A tyrosine on a helix of the ferric uptake regulation protein stands out at this binding site, where aromatic, aliphatic and charged side chains of a 94-residue minibinder gather around it. All structures and outcomes here are computed predictions, untested by experiment.

Target sequence: MNRTQKQKVELLCQQRGVRLTPQRLTVLELIVTHQGAISAYDLLEQLKQIEPQAKPPTIYRALDFLVTQGFVHKVESINSYISCCVIGEHAHFSQLFICRTCDDVVEFHDNDITKQLTKHAEQIGFSVENHIVETHGTCKTCLSNNKKN

Starting binder: SSHLKIFSEDELDFIFELFSSGEYSEQAIDYFADMLKKHGVNISKKELEKLVKEVGGDPEKFIEAIEKLKEKFKNDPKAVAALDYILEEYKKRQ

A model of the two together, with the target as the first chain:
Amino acid sequence: MNRTQKQKVELLCQQRGVRLTPQRLTVLELIVTHQGAISAYDLLEQLKQIEPQAKPPTIYRALDFLVTQGFVHKVESINSYISCCVIGEHAHFSQLFICRTCDDVVEFHDNDITKQLTKHAEQIGFSVENHIVETHGTCKTCLSNNKKN
Amino acid sequence: SSHLKIFSEDELDFIFELFSSGEYSEQAIDYFADMLKKHGVNISKKELEKLVKEVGGDPEKFIEAIEKLKEKFKNDPKAVAALDYILEEYKKRQ
């Protein structure tokens, strides 16, 4: 996690009156440095390399804090977690391409997609706070493997 | 044999505490579902949540729940082996 991101997270925790314990920060850094989404089970295995005494409650309690604070988003379809690209006071959106074969995740932010979703929600009176748009399909690598089948 | 351990002691402790308390968080069920999947038991989060709730801390209902899963996954030897391991370790601790 770069210095600017860390300072913003620390400032937000101070402003909210919540504790960013060293363990909570370590878990956040593992998620931020991971390429793609990571499950709670796999995250605990990584944490044990730093804190060998970590147990399942260690990880799921840290994840509950990080999700509640908006530093991490849960990708429900693959039961995994990603870092939030936009940390702040405003609603934000991320768009994800999720490979149904290998669970690889590509994150992007397209303001035109966000505007169209918000416009549609407003037309039916739905109040949008924030969300992750999950799009499922097959990545380029897995498409190549499917041709070999 | 001991080199065929399917679950660690910490994983077994987690499983047995989850079912004995009858209380769970969404994150605990998420962790459990992923753990089971990695060991060959591909059960949905919703079904797993239902089983934990139905057991409600009752040791006999725990055994029945695992046997029910073994029947569901009876054609998957890896899943049956994992479920048998859980049941055997549970019985040792009774």

That tyrosine is target Y41. The binder's first two helices lie against it and against target P56 and Y60, with salt bridges around the edges. Each trial edits the parent, meaning the best binder design so far.

Problem: Binder D10 forms a salt bridge with target K55, and binder F14 rests against target P56 and Y60. Would the D10T, F14Y variant of helix 1 bind less well than the parent?

Solution: Yes, it is predicted to bind far less well, and no reliable bound arrangement emerges. Losing the charge pair or adding a hydroxyl at a nonpolar contact could be responsible. The parent stays.

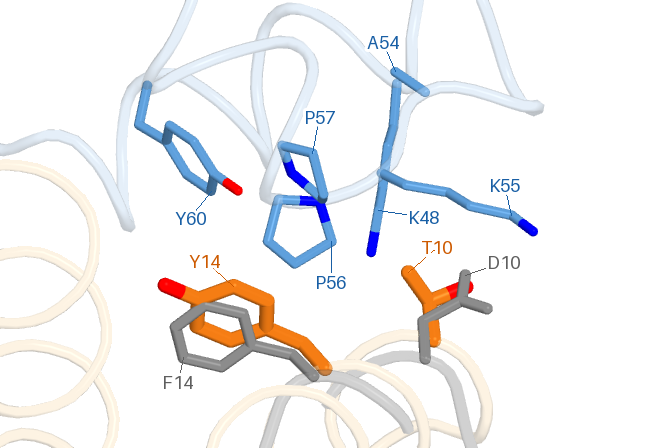
D10T and F14Y near target K55, P56 and Y60, with old side chains gray, new ones orange and target residues blue. Only one of the repeated predictions is pictured each time, with dashes for its possible hydrogen bonds; only those that persist from model to model count as bonds in the text.

Problem: In helix 2, binder E26 sits near the like-charged target E76, binder A33 has no steady contact, and binder M35 touches target Y41. What is the expected outcome of E26H, A33K and M35G?

Solution: Probably diminished binding, so the edits are dropped. The variant's placement is uncertain. Glycine removes a packing side chain and tends to loosen helices, which may outweigh any relief of repulsion.

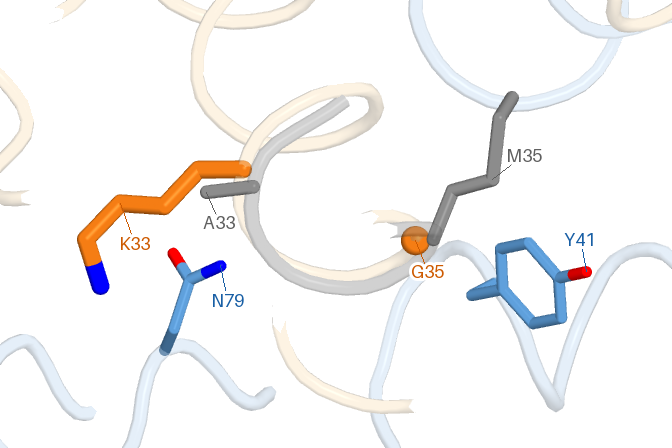
M35G and A33K beside target Y41 and N79.

Problem: Binder Y31 nestles among target A40, Y41, L44, P56 and I59. Binder D34 hydrogen-bonds to target S39 and touches Y41, while binder D10 pairs with target K55. Is the D10Q, Y31V, D34T variant predicted to be the better binder?

Solution: No, it is predicted to be far worse and is discarded. Its contacts cannot be assigned, but valine plausibly leaves much of the ring's hydrophobic pocket empty.

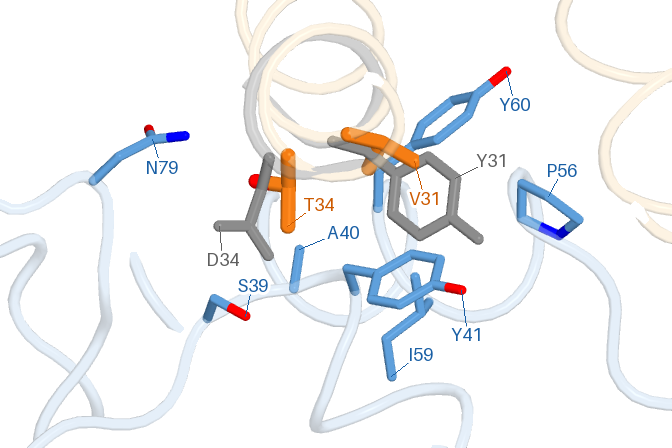
Y31V and D34T, overlaid on the parent's pose, with target S39, A40, Y41, P56 and I59.

Problem: Binder Q27, in helix 2, lies against target Y60 and D64, and binder D34 meets target S39 and Y41. Do Q27H and D34E improve binding?

Solution: Yes, predicted binding goes up, and this becomes the parent. H27 also reaches target L63, V67 and Y81, hydrogen-bonding to Y81. E34 touches target S39 and Y41 and moves its hydrogen bond to target N79. The ring's broader surface, the acid's longer reach, or both may help.

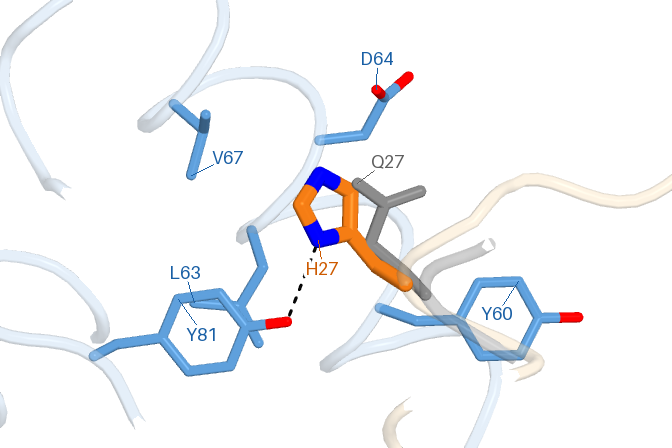
Q27H among target Y60, L63, D64, V67 and Y81.

Problem: Binder H27 and E34 hydrogen-bond to target Y81 and N79 respectively, while binder K50, in helix 3, has no lasting contact. If H27Q, E34D and K50R go in, does binding go down?

Solution: Yes, it is predicted to drop, and the parent stands. Q27 loses target V67 and Y81, D34 bonds to target S39 again, and R50 finds no partner. Undoing the previous edits is the likely cause.

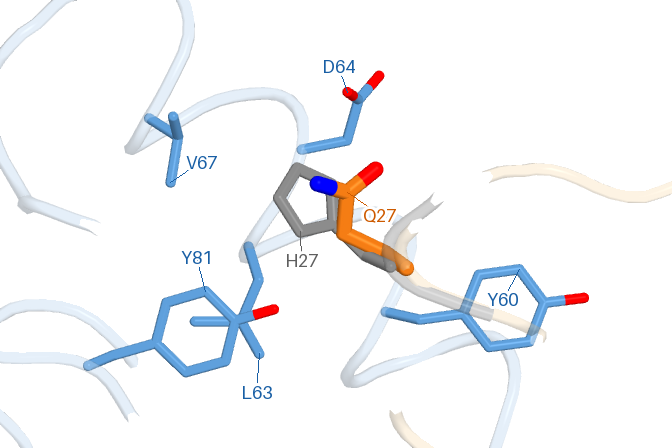
H27Q with target Y60, L63, D64, V67 and Y81.

Problem: Binder D30, though near target E76, forms a salt bridge with target K74, a hydrogen bond to Y81 and a backbone hydrogen bond to N79. Binder K38 touches target Y41 and pairs with target D42. Are D30R and K38A cause for worry?

Solution: Yes, binding is predicted to worsen greatly, and neither is kept. No dependable complex is modelled. Arginine would face a positive lysine and alanine cannot pair with an acid, so both salt bridges are presumably lost.

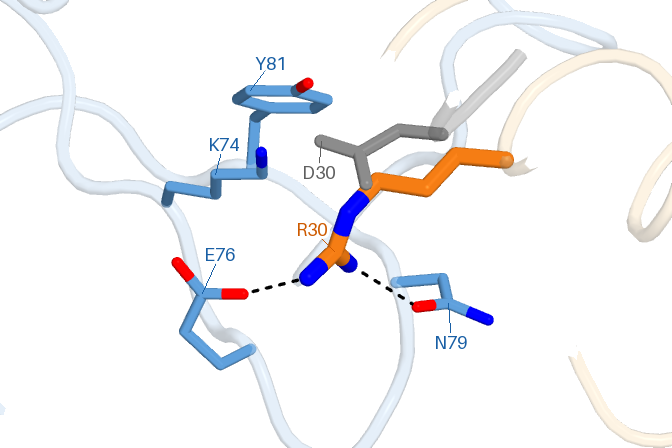
D30R near target K74, E76, N79 and Y81.

Problem: Binder A28 touches target Y60, and binder Y31 contacts target A40, Y41, L44 and P56. Would the A28W, Y31F variant bind less well than the parent?

Solution: Yes, far less well by prediction, so it is set aside. Its docking is unresolved. Tryptophan may be too bulky for alanine's space, though the missing tyrosine hydroxyl could also matter.

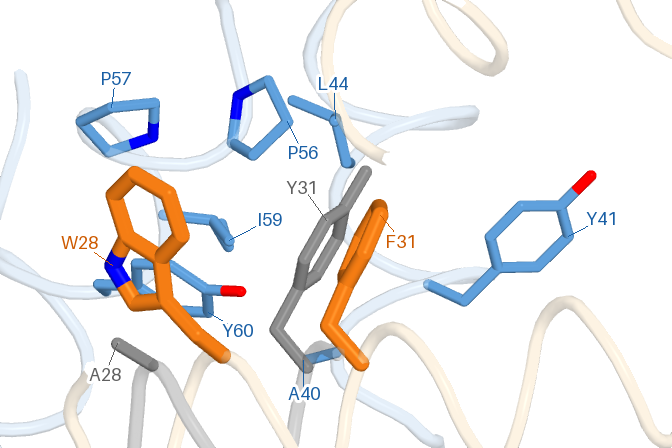
Y31F and A28W with target A40, Y41, L44, P56 and Y60.

Problem: Binder H27 covers the patch between target Y60 and Y81, binder Y31 fills the pocket beside target Y41, and binder K45 lies near the like-charged target K74. What is the expected outcome of H27M, Y31N and K45N?

Solution: Probably much diminished binding, leaving the parent in place. The variant has no clear seat on the target. Removing both rings likely costs more packing than any easing of repulsion repays.

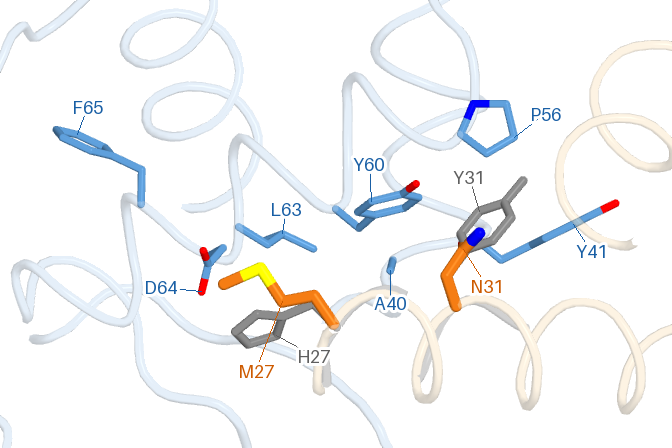
H27M and Y31N, overlaid on the parent's pose, with target Y41, P56, Y60 and L63.

Problem: Binder H27 touches target Y60, L63, D64, V67 and Y81, hydrogen-bonding to the last. Binder E64, in helix 4, makes no steady contact. Is the H27Y, E64K variant predicted to be the better binder?

Solution: Yes, it is predicted to be far better and becomes the parent. Y27 keeps the same neighbors without the hydrogen bond, K64 has no regular partner, and binder E11 now sits near the like-charged target E45. The larger ring may fill the patch more fully, although an indirect effect of E64K cannot be excluded.

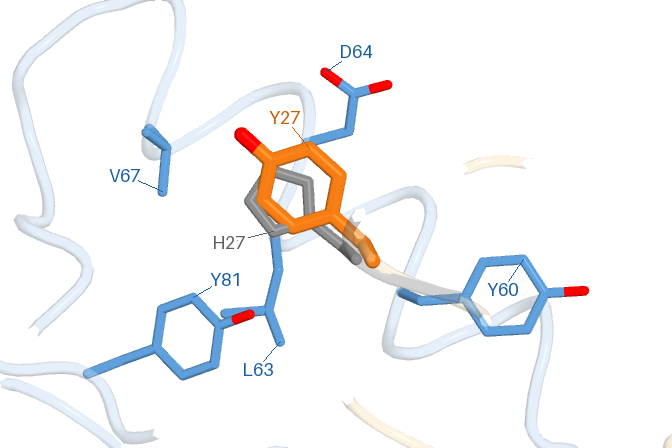
H27Y among target Y60, L63, D64, V67 and Y81.

Problem: Binder D10 now rests against target K55, binder F14 covers target P56 and Y60, and binder A33 grazes target N79. Do D10Y, F14E and A33R improve binding?

Solution: No, modelled binding is far worse, and the edits are dropped. The new contacts are uncertain, but a charged glutamate is probably a poor substitute for phenylalanine against proline and tyrosine rings.

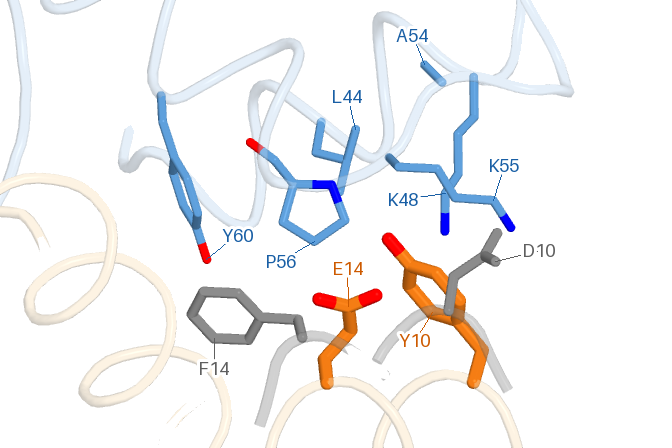
D10Y and F14E near target K55, P56 and Y60.

Problem: Binder Y27 spans the patch from target Y60 to Y81, and binder E34 touches target S39 and hydrogen-bonds to N79. If Y27Q and E34D go in, does binding go down?

Solution: Yes, it is predicted to drop sharply, so the parent remains. Q27 reaches only target Y60 and D64, D34 returns to target S39 and Y41, and binder D30 loses its hydrogen bond to target Y81. The ring and longer acid again seem valuable, but their shares cannot be separated.

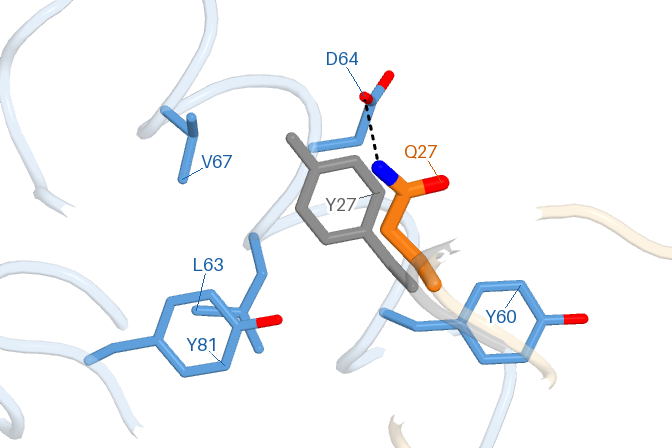
Y27Q with target Y60, L63, D64, V67 and Y81.

Problem: Binder D30 engages target K74, N79 and Y81, and binder M35 leans on target Y41. Should D30N and M35V raise concern?

Solution: Yes, binding is predicted to worsen greatly, and the variant is discarded. No trustworthy pose results. Neutral asparagine cannot keep the salt bridge, and valine is short and less suited to a helix; either could explain the loss.

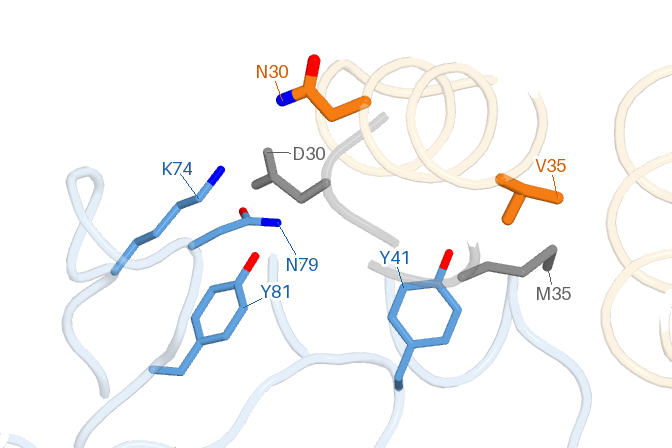
D30N and M35V with target Y41, K74, N79 and Y81.

Problem: Binder Y27 and A28 both touch target Y60, with Y27 extending across target L63 and V67. Would the Y27K, A28R variant bind less well than the parent?

Solution: Yes, it is expected to bind far less well and is not kept. Its position is ill defined. Despite nearby target D64, long positive side chains probably suit this largely hydrophobic patch poorly.

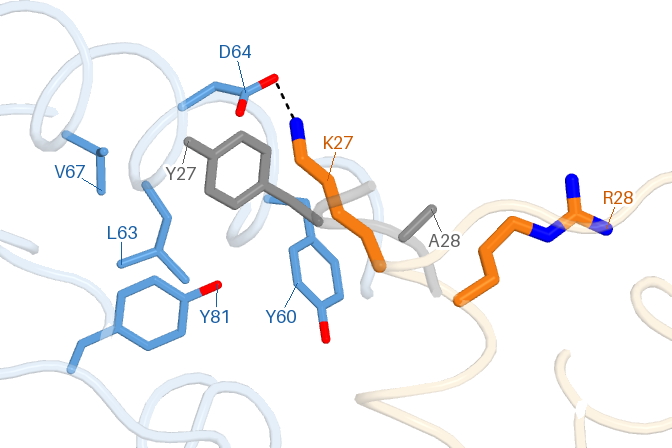
Y27K and A28R near target Y60, L63, D64, V67 and Y81.

Problem: Binder D10 touches target K55, binder E11 hydrogen-bonds to target Y41 near target E45, and binder D30 pairs with target K74. What is the expected outcome of D10I, E11Y and D30N?

Solution: Probably much diminished binding, so the parent holds. The interface cannot be placed reliably. D30N appears in a second large loss, which suggests its charge matters, though the helix 1 edits may contribute.

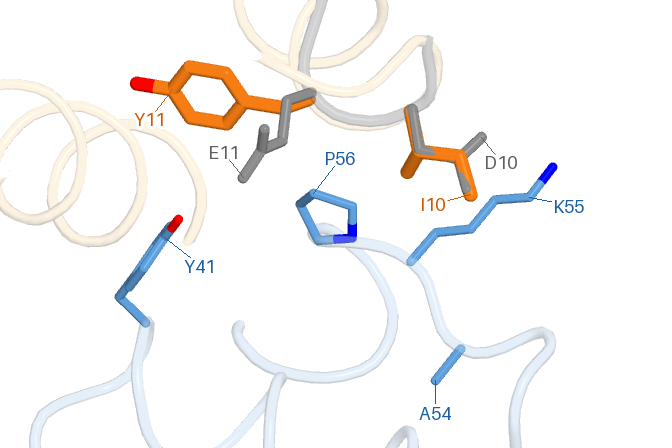
D10I and E11Y, overlaid on the parent's pose, with target Y41, A54, K55 and P56.

Problem: Binder K45, in helix 3, forms a salt bridge with target E76 but lies near target K74. Binder I6, in a loop, and binder I63, in helix 4, lack steady target contacts. Is the I6F, K45P, I63E variant predicted to be the better binder?

Solution: Yes, it is predicted to be better, and the edits are kept. P45 rests against target N79, while F6 and E63 gain no steady contacts. New packing and less repulsion may outweigh the lost salt bridge, though the other edits could act indirectly.

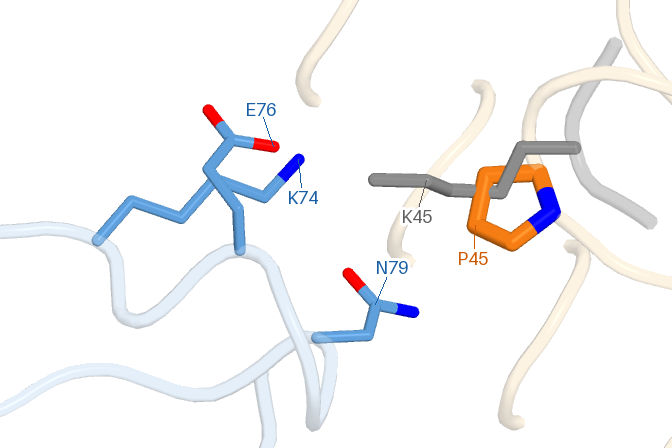
K45P beside target K74, E76 and N79.

The best design overall carries I6F, Q27Y, D34E, K45P, I63E and E64K. It is predicted to bind far better than the start, with a confidently modelled interface.

Final binder: SSHLKFFSEDELDFIFELFSSGEYSEYAIDYFAEMLKKHGVNISPKELEKLVKEVGGDPEKFEKAIEKLKEKFKNDPKAVAALDYILEEYKKRQ

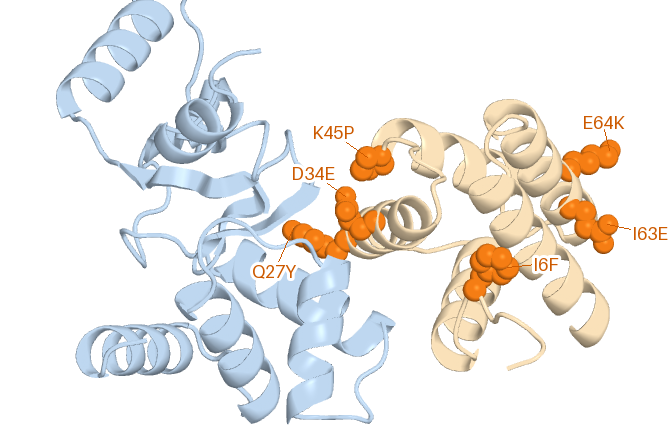
The final complex, with the target pale blue, the binder pale orange and side chains that differ from the start as orange spheres.

For this target, the predictions favor an aromatic core carried mainly by binder helix 2. Y27 covers the patch of target Y60, L63, V67 and Y81, Y31 fills the pocket beside target Y41, and F14 from helix 1 meets target P56 and Y60. Small binder A28 and flexible binder M35 complete the packing.

Around that core, they favor binder D30 facing target K74, binder E34 reaching target N79, and uncharged binder P45 beside the same asparagine. The best design also retains binder D10, E11 and K38 against target K55, Y41 and D42 respectively.

The predictions argue against replacing the core rings with small or charged side chains, crowding binder position 28, shortening position 35, or removing the negative charge at position 30. Because every trial combines edits, each of these single-position preferences remains an inference.